The target is an HMA domain-containing protein from Phytohabitans suffuscus, possibly represented here by a single domain. Its site comprises one face of a helix, a neighbouring strand and the loops beside them.

Target sequence: MPAAFSLTVAGMTTAFTAMDVVSIVENLPGVHRAQASVPAGRVVVDADPAGIDPHTLAAVLTTAGYPSLLEQP

The starting design is a helical minibinder of 88 residues: PDSETVREMRKFIKRHRKRFRRWLKDMRRKGAAEDFIREILRAALGDFFKEHPKLWRRAVRKAGSPDIAEEIQLDVFIEILEKILAAD

The two are predicted to dock like this:
């Protein structure tokens, strides 16, 4: 079942860093789409949890230079 | 929108032309919501006005409200962007 996961993303303070974050996440297997909010410092990811562990989203973004945490429901 | 602001918007967009072109192409290919595209372009307008705070203050004064100024300036910014990218 598809689900939505929200992440707090540090360093996503411009349009261009938001573009980068969305591109990174949307290229991961199991991710259907990602939408970023620069004012909120947040990305919302629509993904199939059977295809990707949501903690992998945070780890990949953190490794790419955007310290990230999966938000609690 | 005043001529100085339009000229500086063109410079800003041309400086980042390849990133705007690639990003918009990818988003439209993926069927991204137009509201999302507009929100990212709103962030880009914010980046522009961080470089030009005098132009921002002038836009707010003319519109009478930051919210109204932002919407007017965003429409202009998008129009210029689309024209520059269409010339490619």
């Amino acid at each position: 079942m598809p689900a939505a996961f929200s992440l707090t993303v540090a360093g996503m303070t411009t349009a261009f860093t938001a573009m980068d974050v969305v591109s990174i996440v949307e290229n991961l297997p199991g991710v259907h789409r990602a939408q970023a909010s620069v004012p909120a410092g947040r990305v919302v990811v629509d993904a199939d949890p059977a295809g990707i562990d949501p903690h992998t989203l945070a780890a990949v973004l953190t490794t790419a230079g955007y310290p990230s945490l999966l938000e609690q429901p | 929108p005043d001529s100085e602001t339009v000229r500086e918007m063109r410079k800003f967009i041309k400086r980042h032309r390849k990133r705007f072109r690639r990003w918009l192409k990818d988003m439209r290919r993926k069927g991204a919501a137009e509201d999302f595209i507009r929100e990212i372009l709103r962030a880009a307008l914010g980046d522009f006005f961080k470089e030009h705070p005098k132009l921002w203050r002038r836009a707010v004064r003319k519109a009478g409200s930051p919210d109204i100024a932002e919407e007017i300036q965003l429409d202009v910014f998008i129009e210029i962007l689309e024209k520059i990218l269409a010339a490619d």

Target residues are always labelled as such; all others belong to the binder. In helix 1, F12, H16, R19 and F20 gather around target F16, while F20 and W23 meet target M19. Helix 2 runs from F36, beside the target strand, to D47, beside target T14 and A15. All structures and outcomes are computed, with no measurement behind them. Each step modifies the best design so far, called the incumbent.

The first step is F20→Y + D47→S. F20 rests on target F16 and M19; D47 touches target T14 and hydrogen-bonds to the backbone of target A15. With these substitutions in place, predicted binding is much weaker than for the starting design. Y20 keeps both partners, but S47 only grazes target T14. I40 gains target A15, while F12 loses target F16. The lost hydrogen bond or the new hydroxyl in nonpolar surroundings could be responsible.

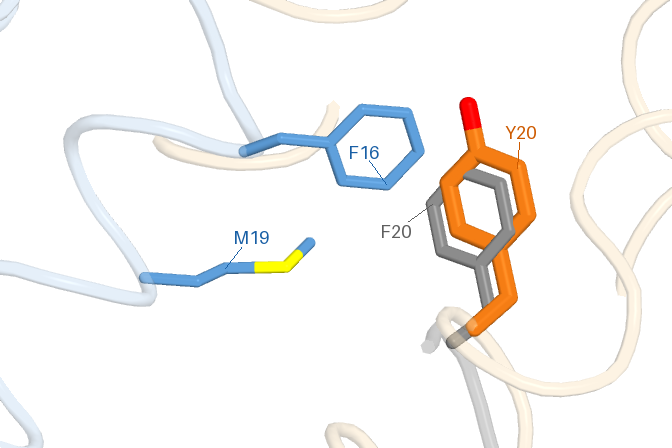
F20→Y beside target F16 and M19, with the old side chain gray, the new one orange and target residues blue. The close-ups each come from a single predicted structure, whose polar contacts are dashed; the discussion ignores those that don't recur across predictions.

In A43→V + A44→K, the first alanine sits against target A15 and V38, and the second brushes target A15. The variant is expected to bind far less avidly than the incumbent. No reliable bound arrangement emerges, which suggests there is little room here for larger side chains.

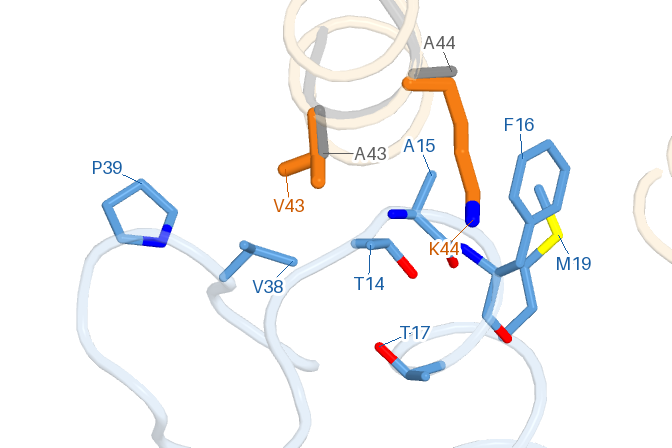
A43→V + A44→K, overlaid on the incumbent's pose near target A15, M19 and V38.

F12→I + D47→S alters a ring that touches target F16 and the aspartate bonded to target A15. The variant is predicted to associate far less readily than the incumbent. Its placement is uncertain. D47→S is common to two large setbacks, which casts suspicion on it without isolating it.

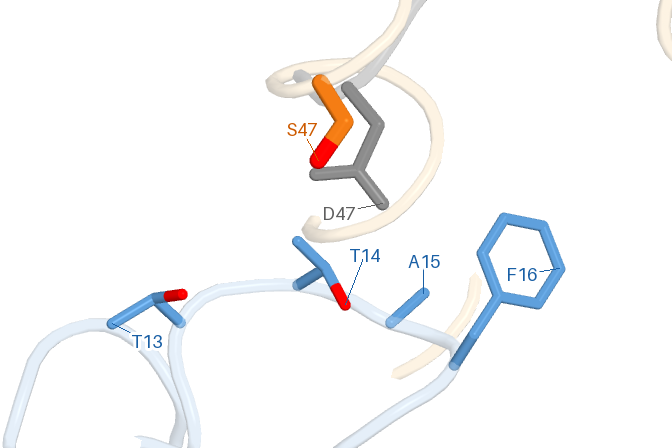
D47→S, overlaid on the incumbent's pose near target T13 through F16.

K30→R + F36→W replaces a lysine salt-bridged to target E26 and a ring lying on target V22 and Q35. With this pair, modelled binding is weaker than for the incumbent. R30 preserves the bridge, while W36 trades target V22 for target R33 and hydrogen-bonds to target Q35. The larger ring may fit less well, although the arginine could also contribute.

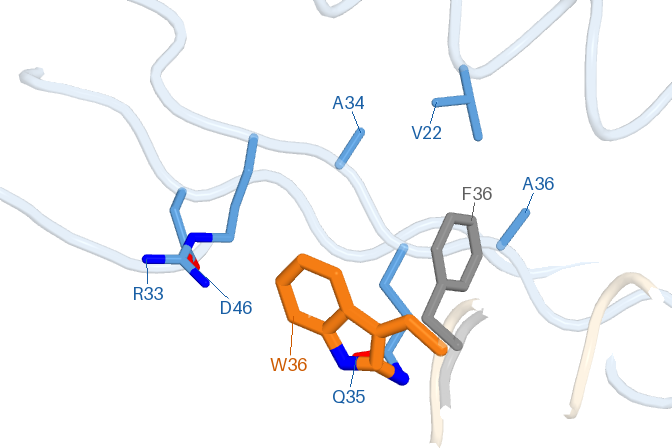
F36→W near target V22, R33, Q35 and A36.

I40→V + A44→G trims one side chain that meets target M19 and another that skims target A15. The variant is expected to bind far less avidly than the incumbent, and its contacts cannot be assigned with confidence. Valine may cover the target methionine less fully, and glycine may loosen helix 2.

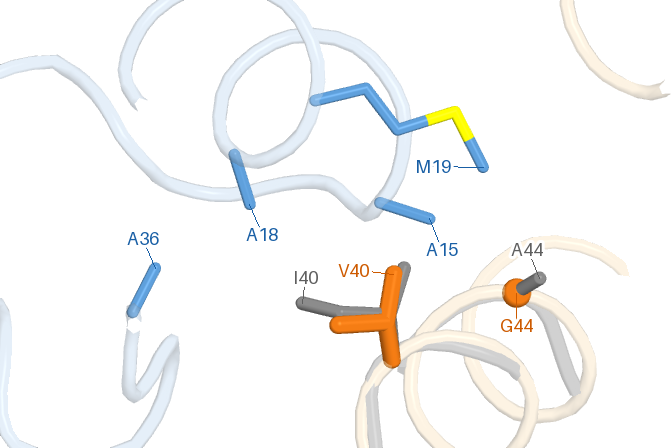
I40→V + A44→G near target A15, A18, M19 and A36.

A33→P + D75→E changes a loop residue that grazes target Q35 and a helix 4 residue with no lasting target contact. The variant is predicted to associate more readily and becomes the incumbent. P33 lies against target R33. That contact or a stiffer loop may help, but an indirect effect of E75 cannot be excluded.

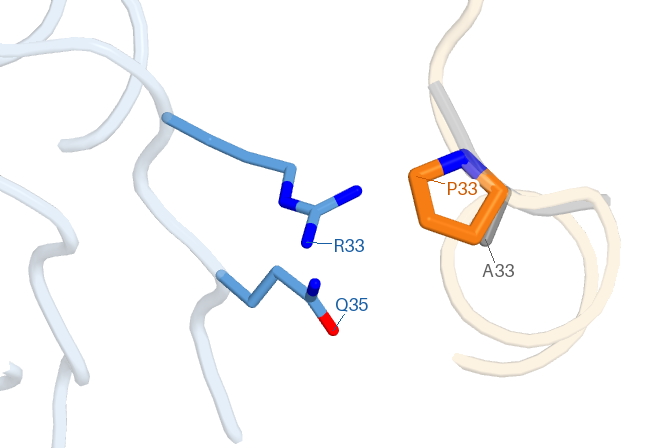
A33→P beside target R33 and Q35.

In F49→A + K50→R, the phenylalanine has no persistent target partner, while the lysine hydrogen-bonds to the backbone of target T13. With both replaced, computed binding is weaker than for the incumbent. R50 only brushes target T13. The missing bond may matter, or removing F49 may disturb the binder's own packing.

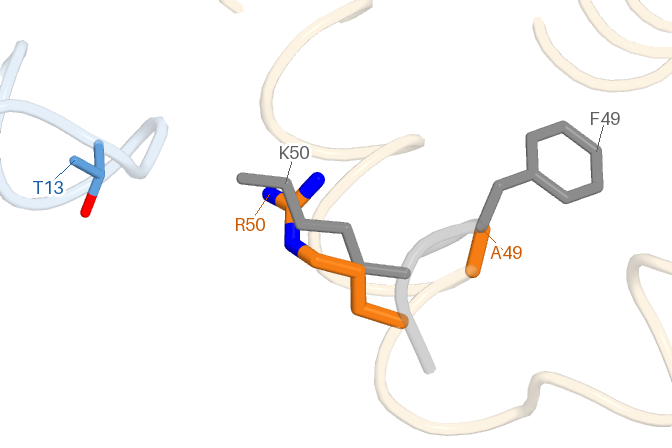
F49→A + K50→R, shown with target T13.

F20→Q + A44→I changes the ring spanning target F16 and M19 and the alanine near target A15. The variant is expected to bind far less avidly than the incumbent. It has no dependable modelled position. A polar amide in a hydrophobic cluster and crowding at position 44 are both plausible causes.

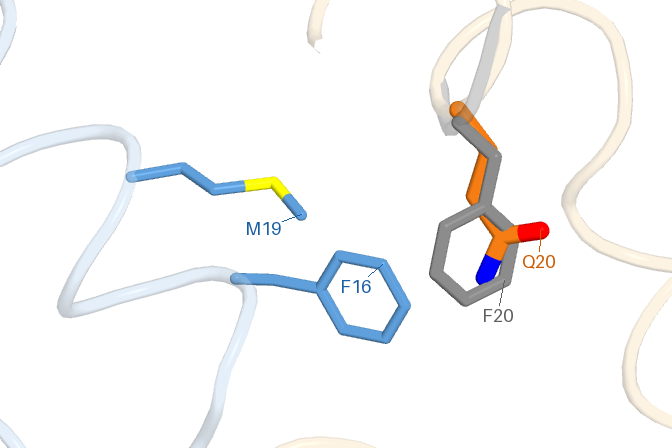
F20→Q, overlaid on the incumbent's pose beside target F16 and M19.

D47→M + K50→Q replaces the residues bonded to the backbone at target A15 and T13, respectively. The variant is predicted to associate far less readily than the incumbent. M47 touches target T14, A15 and F16 without hydrogen bonding, Q50 disengages, and R19 loses its bond to target F16. Nonpolar contact apparently cannot replace the polar interactions at this end of the target helix.

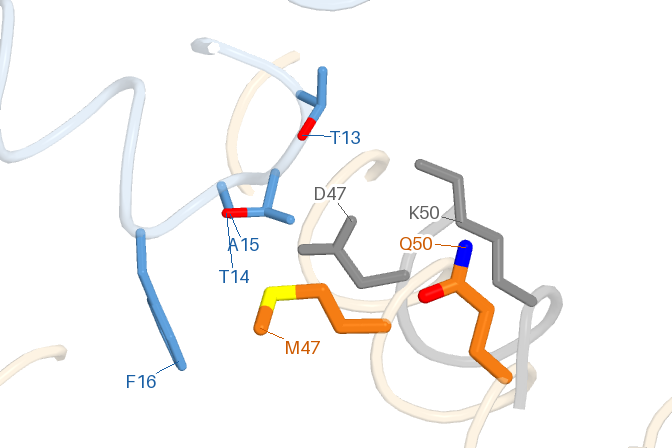
D47→M + K50→Q near target T13 through F16.

P33→D + A63→V alters the proline against target R33 and a helix 3 alanine without regular target contact. With these in place, predicted binding is stronger than for the incumbent, and both are carried forward. D33 only skims target R33 and Q35, while M27 now meets target V22. Charge attraction or a subtle shift in the fold might help; the contacts do not settle the cause.

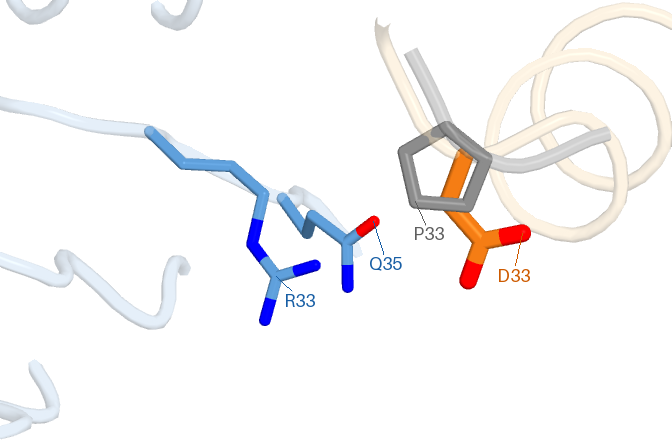
P33→D beside target R33 and Q35.

F20→A + D47→W removes the ring on target F16 and M19 and the carboxylate bonded to target A15. The variant is expected to bind far less avidly than the incumbent. No trustworthy complex results. Alanine probably leaves a hollow, while tryptophan is bulky and cannot accept the aspartate's hydrogen bond.

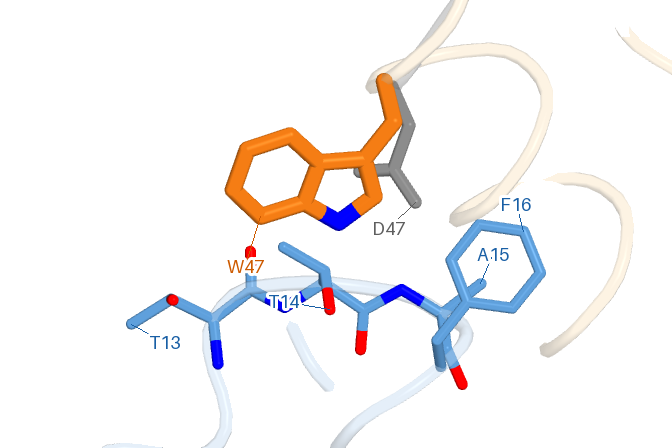
D47→W, overlaid on the incumbent's pose near target T13 through F16.

A43→I + A44→V returns to the alanines facing target A15, the first of which also meets target V38. The variant is predicted to associate far less readily than the incumbent. Its binding geometry is unresolved. Neither newcomer is charged, so bulk, or the poor helix preference of β-branched residues, is the likelier difficulty.

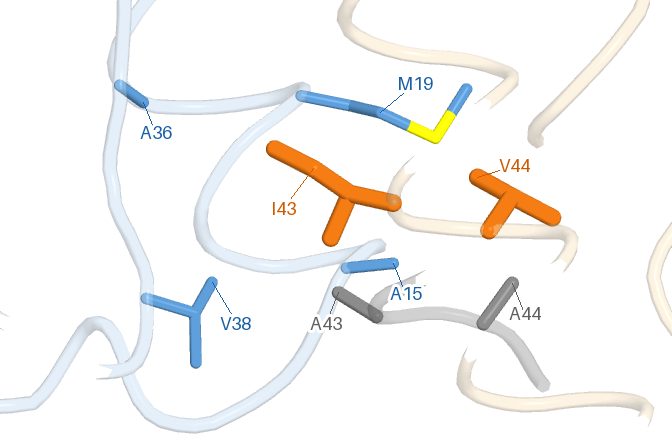
A43→I + A44→V near target A15, M19, A36 and V38.

In R19→A + K50→M, the arginine lies against target F16 and hydrogen-bonds to its backbone; the lysine by now only grazes target T13. With this pair, modelled binding is weaker than for the incumbent. A19 still touches target F16 but forms no bond, and M50 finds no stable partner. Losing the arginine's reach, or two positive charges, may account for the decline.

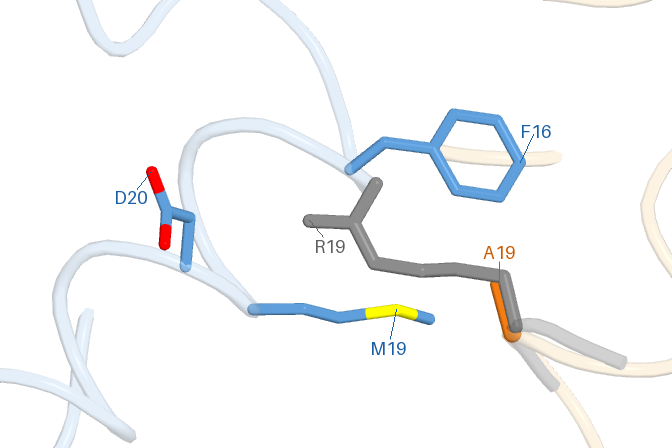
R19→A near target F16, M19 and D20.

W23→F + F36→H changes one ring on target M19 and another on target V22, Q35 and A36. The variant is expected to bind about as well as the incumbent, which is retained. F23 still meets target M19. H36 touches target Q35 and bonds to the backbone of target A36, while R19 loses its backbone bond to target F16. Gains and losses may cancel, and that R19 bond appears not to be essential.

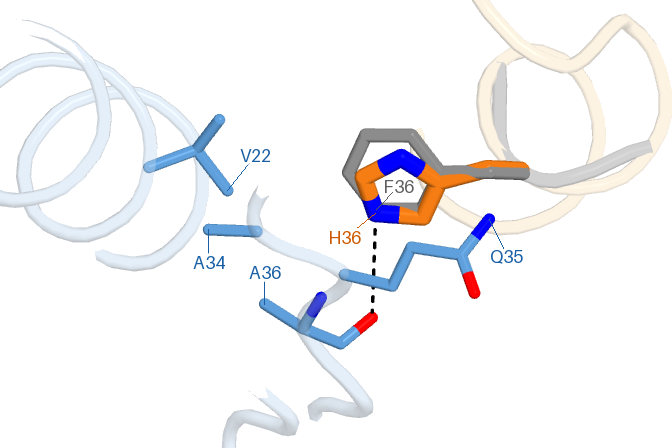
F36→H near target V22, A34, Q35 and A36.

W23→F + M27→Q replaces the residues resting on target M19 and V22, respectively. The variant is predicted to associate more readily and becomes the incumbent. F23 keeps its contact with target M19, and Q27 hydrogen-bonds to target E26. An amide plausibly suits that acidic neighbour, though its contribution cannot be separated from that of the smaller ring.

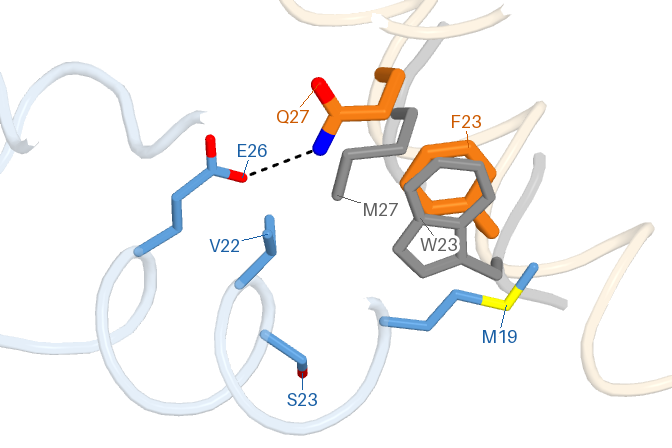
W23→F + M27→Q near target M19, V22, S23 and E26.

I40→D + A44→W alters the isoleucine on target M19 and the alanine bordering target A15. With these substitutions, computed binding is much weaker than for the incumbent. The binder cannot be placed reliably. Burying a charge beside methionine and forcing an indole into a narrow gap could each be costly.

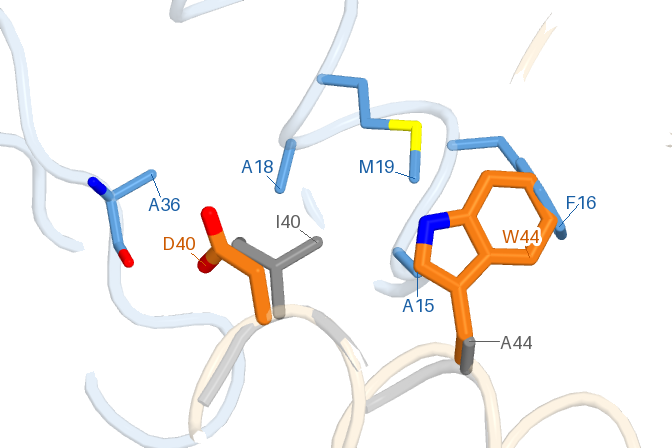
I40→D + A44→W, overlaid on the incumbent's pose near target A15, A18 and M19.

F23→W + F36→N exchanges one phenylalanine on target M19 and another on target Q35 and A36. The variant is expected to bind less avidly than the incumbent. W23 touches target M19 and V22 and hydrogen-bonds to target S23 and the target M19 backbone. N36 bonds to target Q35, K30 bonds to target N27, and I40 reaches target A18, but F12 leaves target F16. The added hydrogen bonds seem not to repay the lost aromatic packing.

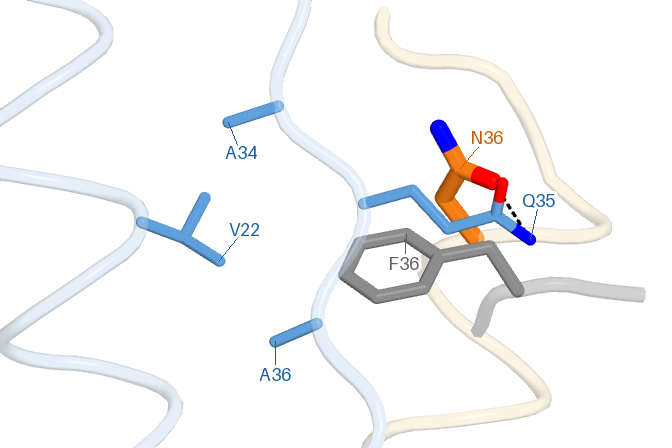
F36→N near target V22, A34, Q35 and A36.

F23→L + K50→R changes the ring on target M19 and the lysine that skims target T13. The variant is predicted to associate far less readily than the incumbent. L23 still meets target M19, and R50 has no sustained contact. These small differences do not explain so large a loss, although methionine often favors aromatic neighbours.

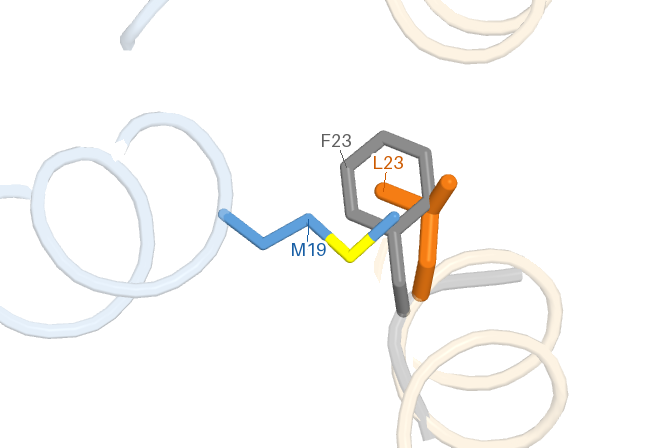
F23→L beside target M19.

In D33→P + K50→R, the incumbent's aspartate now forms a salt bridge with target R33 and a hydrogen bond with target Q35, while its lysine brushes target T13. With both replaced, predicted binding is about the same, and the incumbent stays. P33 rests against both of the aspartate's partners, and R50 grazes target T13. Packing may substitute for polar contacts in this loop. K50→R appears tolerable here, which points tentatively to F49→A and F23→L in the earlier losses.

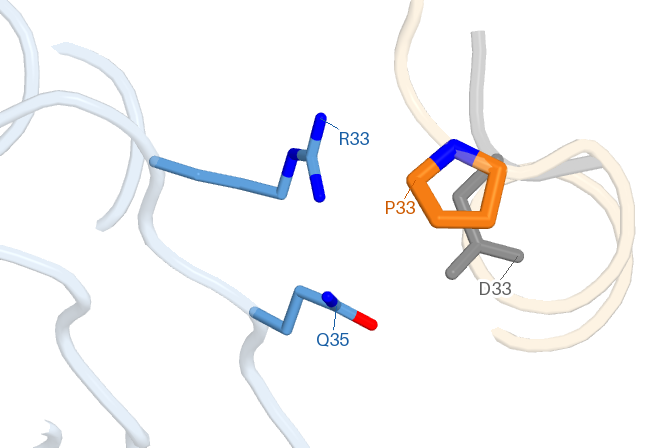
D33→P beside target R33 and Q35.

The best design overall carries W23→F + M27→Q + A33→D + A63→V + D75→E. It is predicted to bind far better than the starting design, through a confidently modelled interface.

Its sequence is: PDSETVREMRKFIKRHRKRFRRFLKDQRRKGADEDFIREILRAALGDFFKEHPKLWRRAVRKVGSPDIAEEIQLEVFIEILEKILAAD

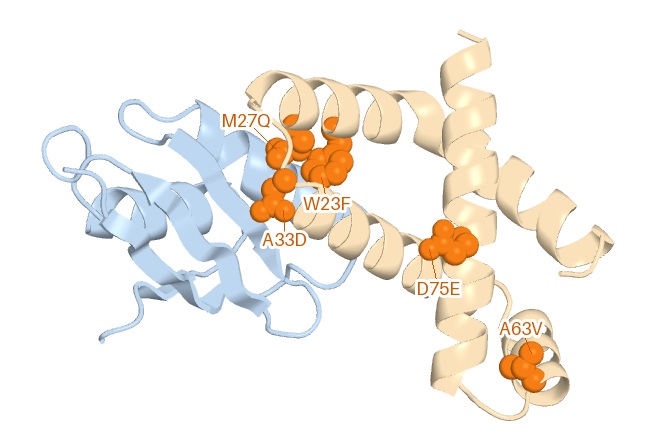
The whole final complex, with the target pale blue, the binder pale orange and side chains that differ from the start as orange spheres.

Against this target, the predictions favor a largely hydrophobic cover over target F16 and M19, supplied by F12, H16, R19, F20, an aromatic ring at position 23 and isoleucine at 40. They favor alanines at 43 and 44, where helix 2 approaches target A15, and aspartate at 47 to bond with that residue's backbone. Around this centre, Q27 and K30 complement target E26, aspartate or proline at 33 suits target R33, and a medium-sized ring at 36 lies along the target strand.

Because substitutions come in pairs, each individual preference remains an inference. The predictions argue against enlarging the two alanines, replacing D47, making positions 20 or 40 smaller or more polar, putting leucine at 23, and giving up aromatic packing merely to add hydrogen bonds.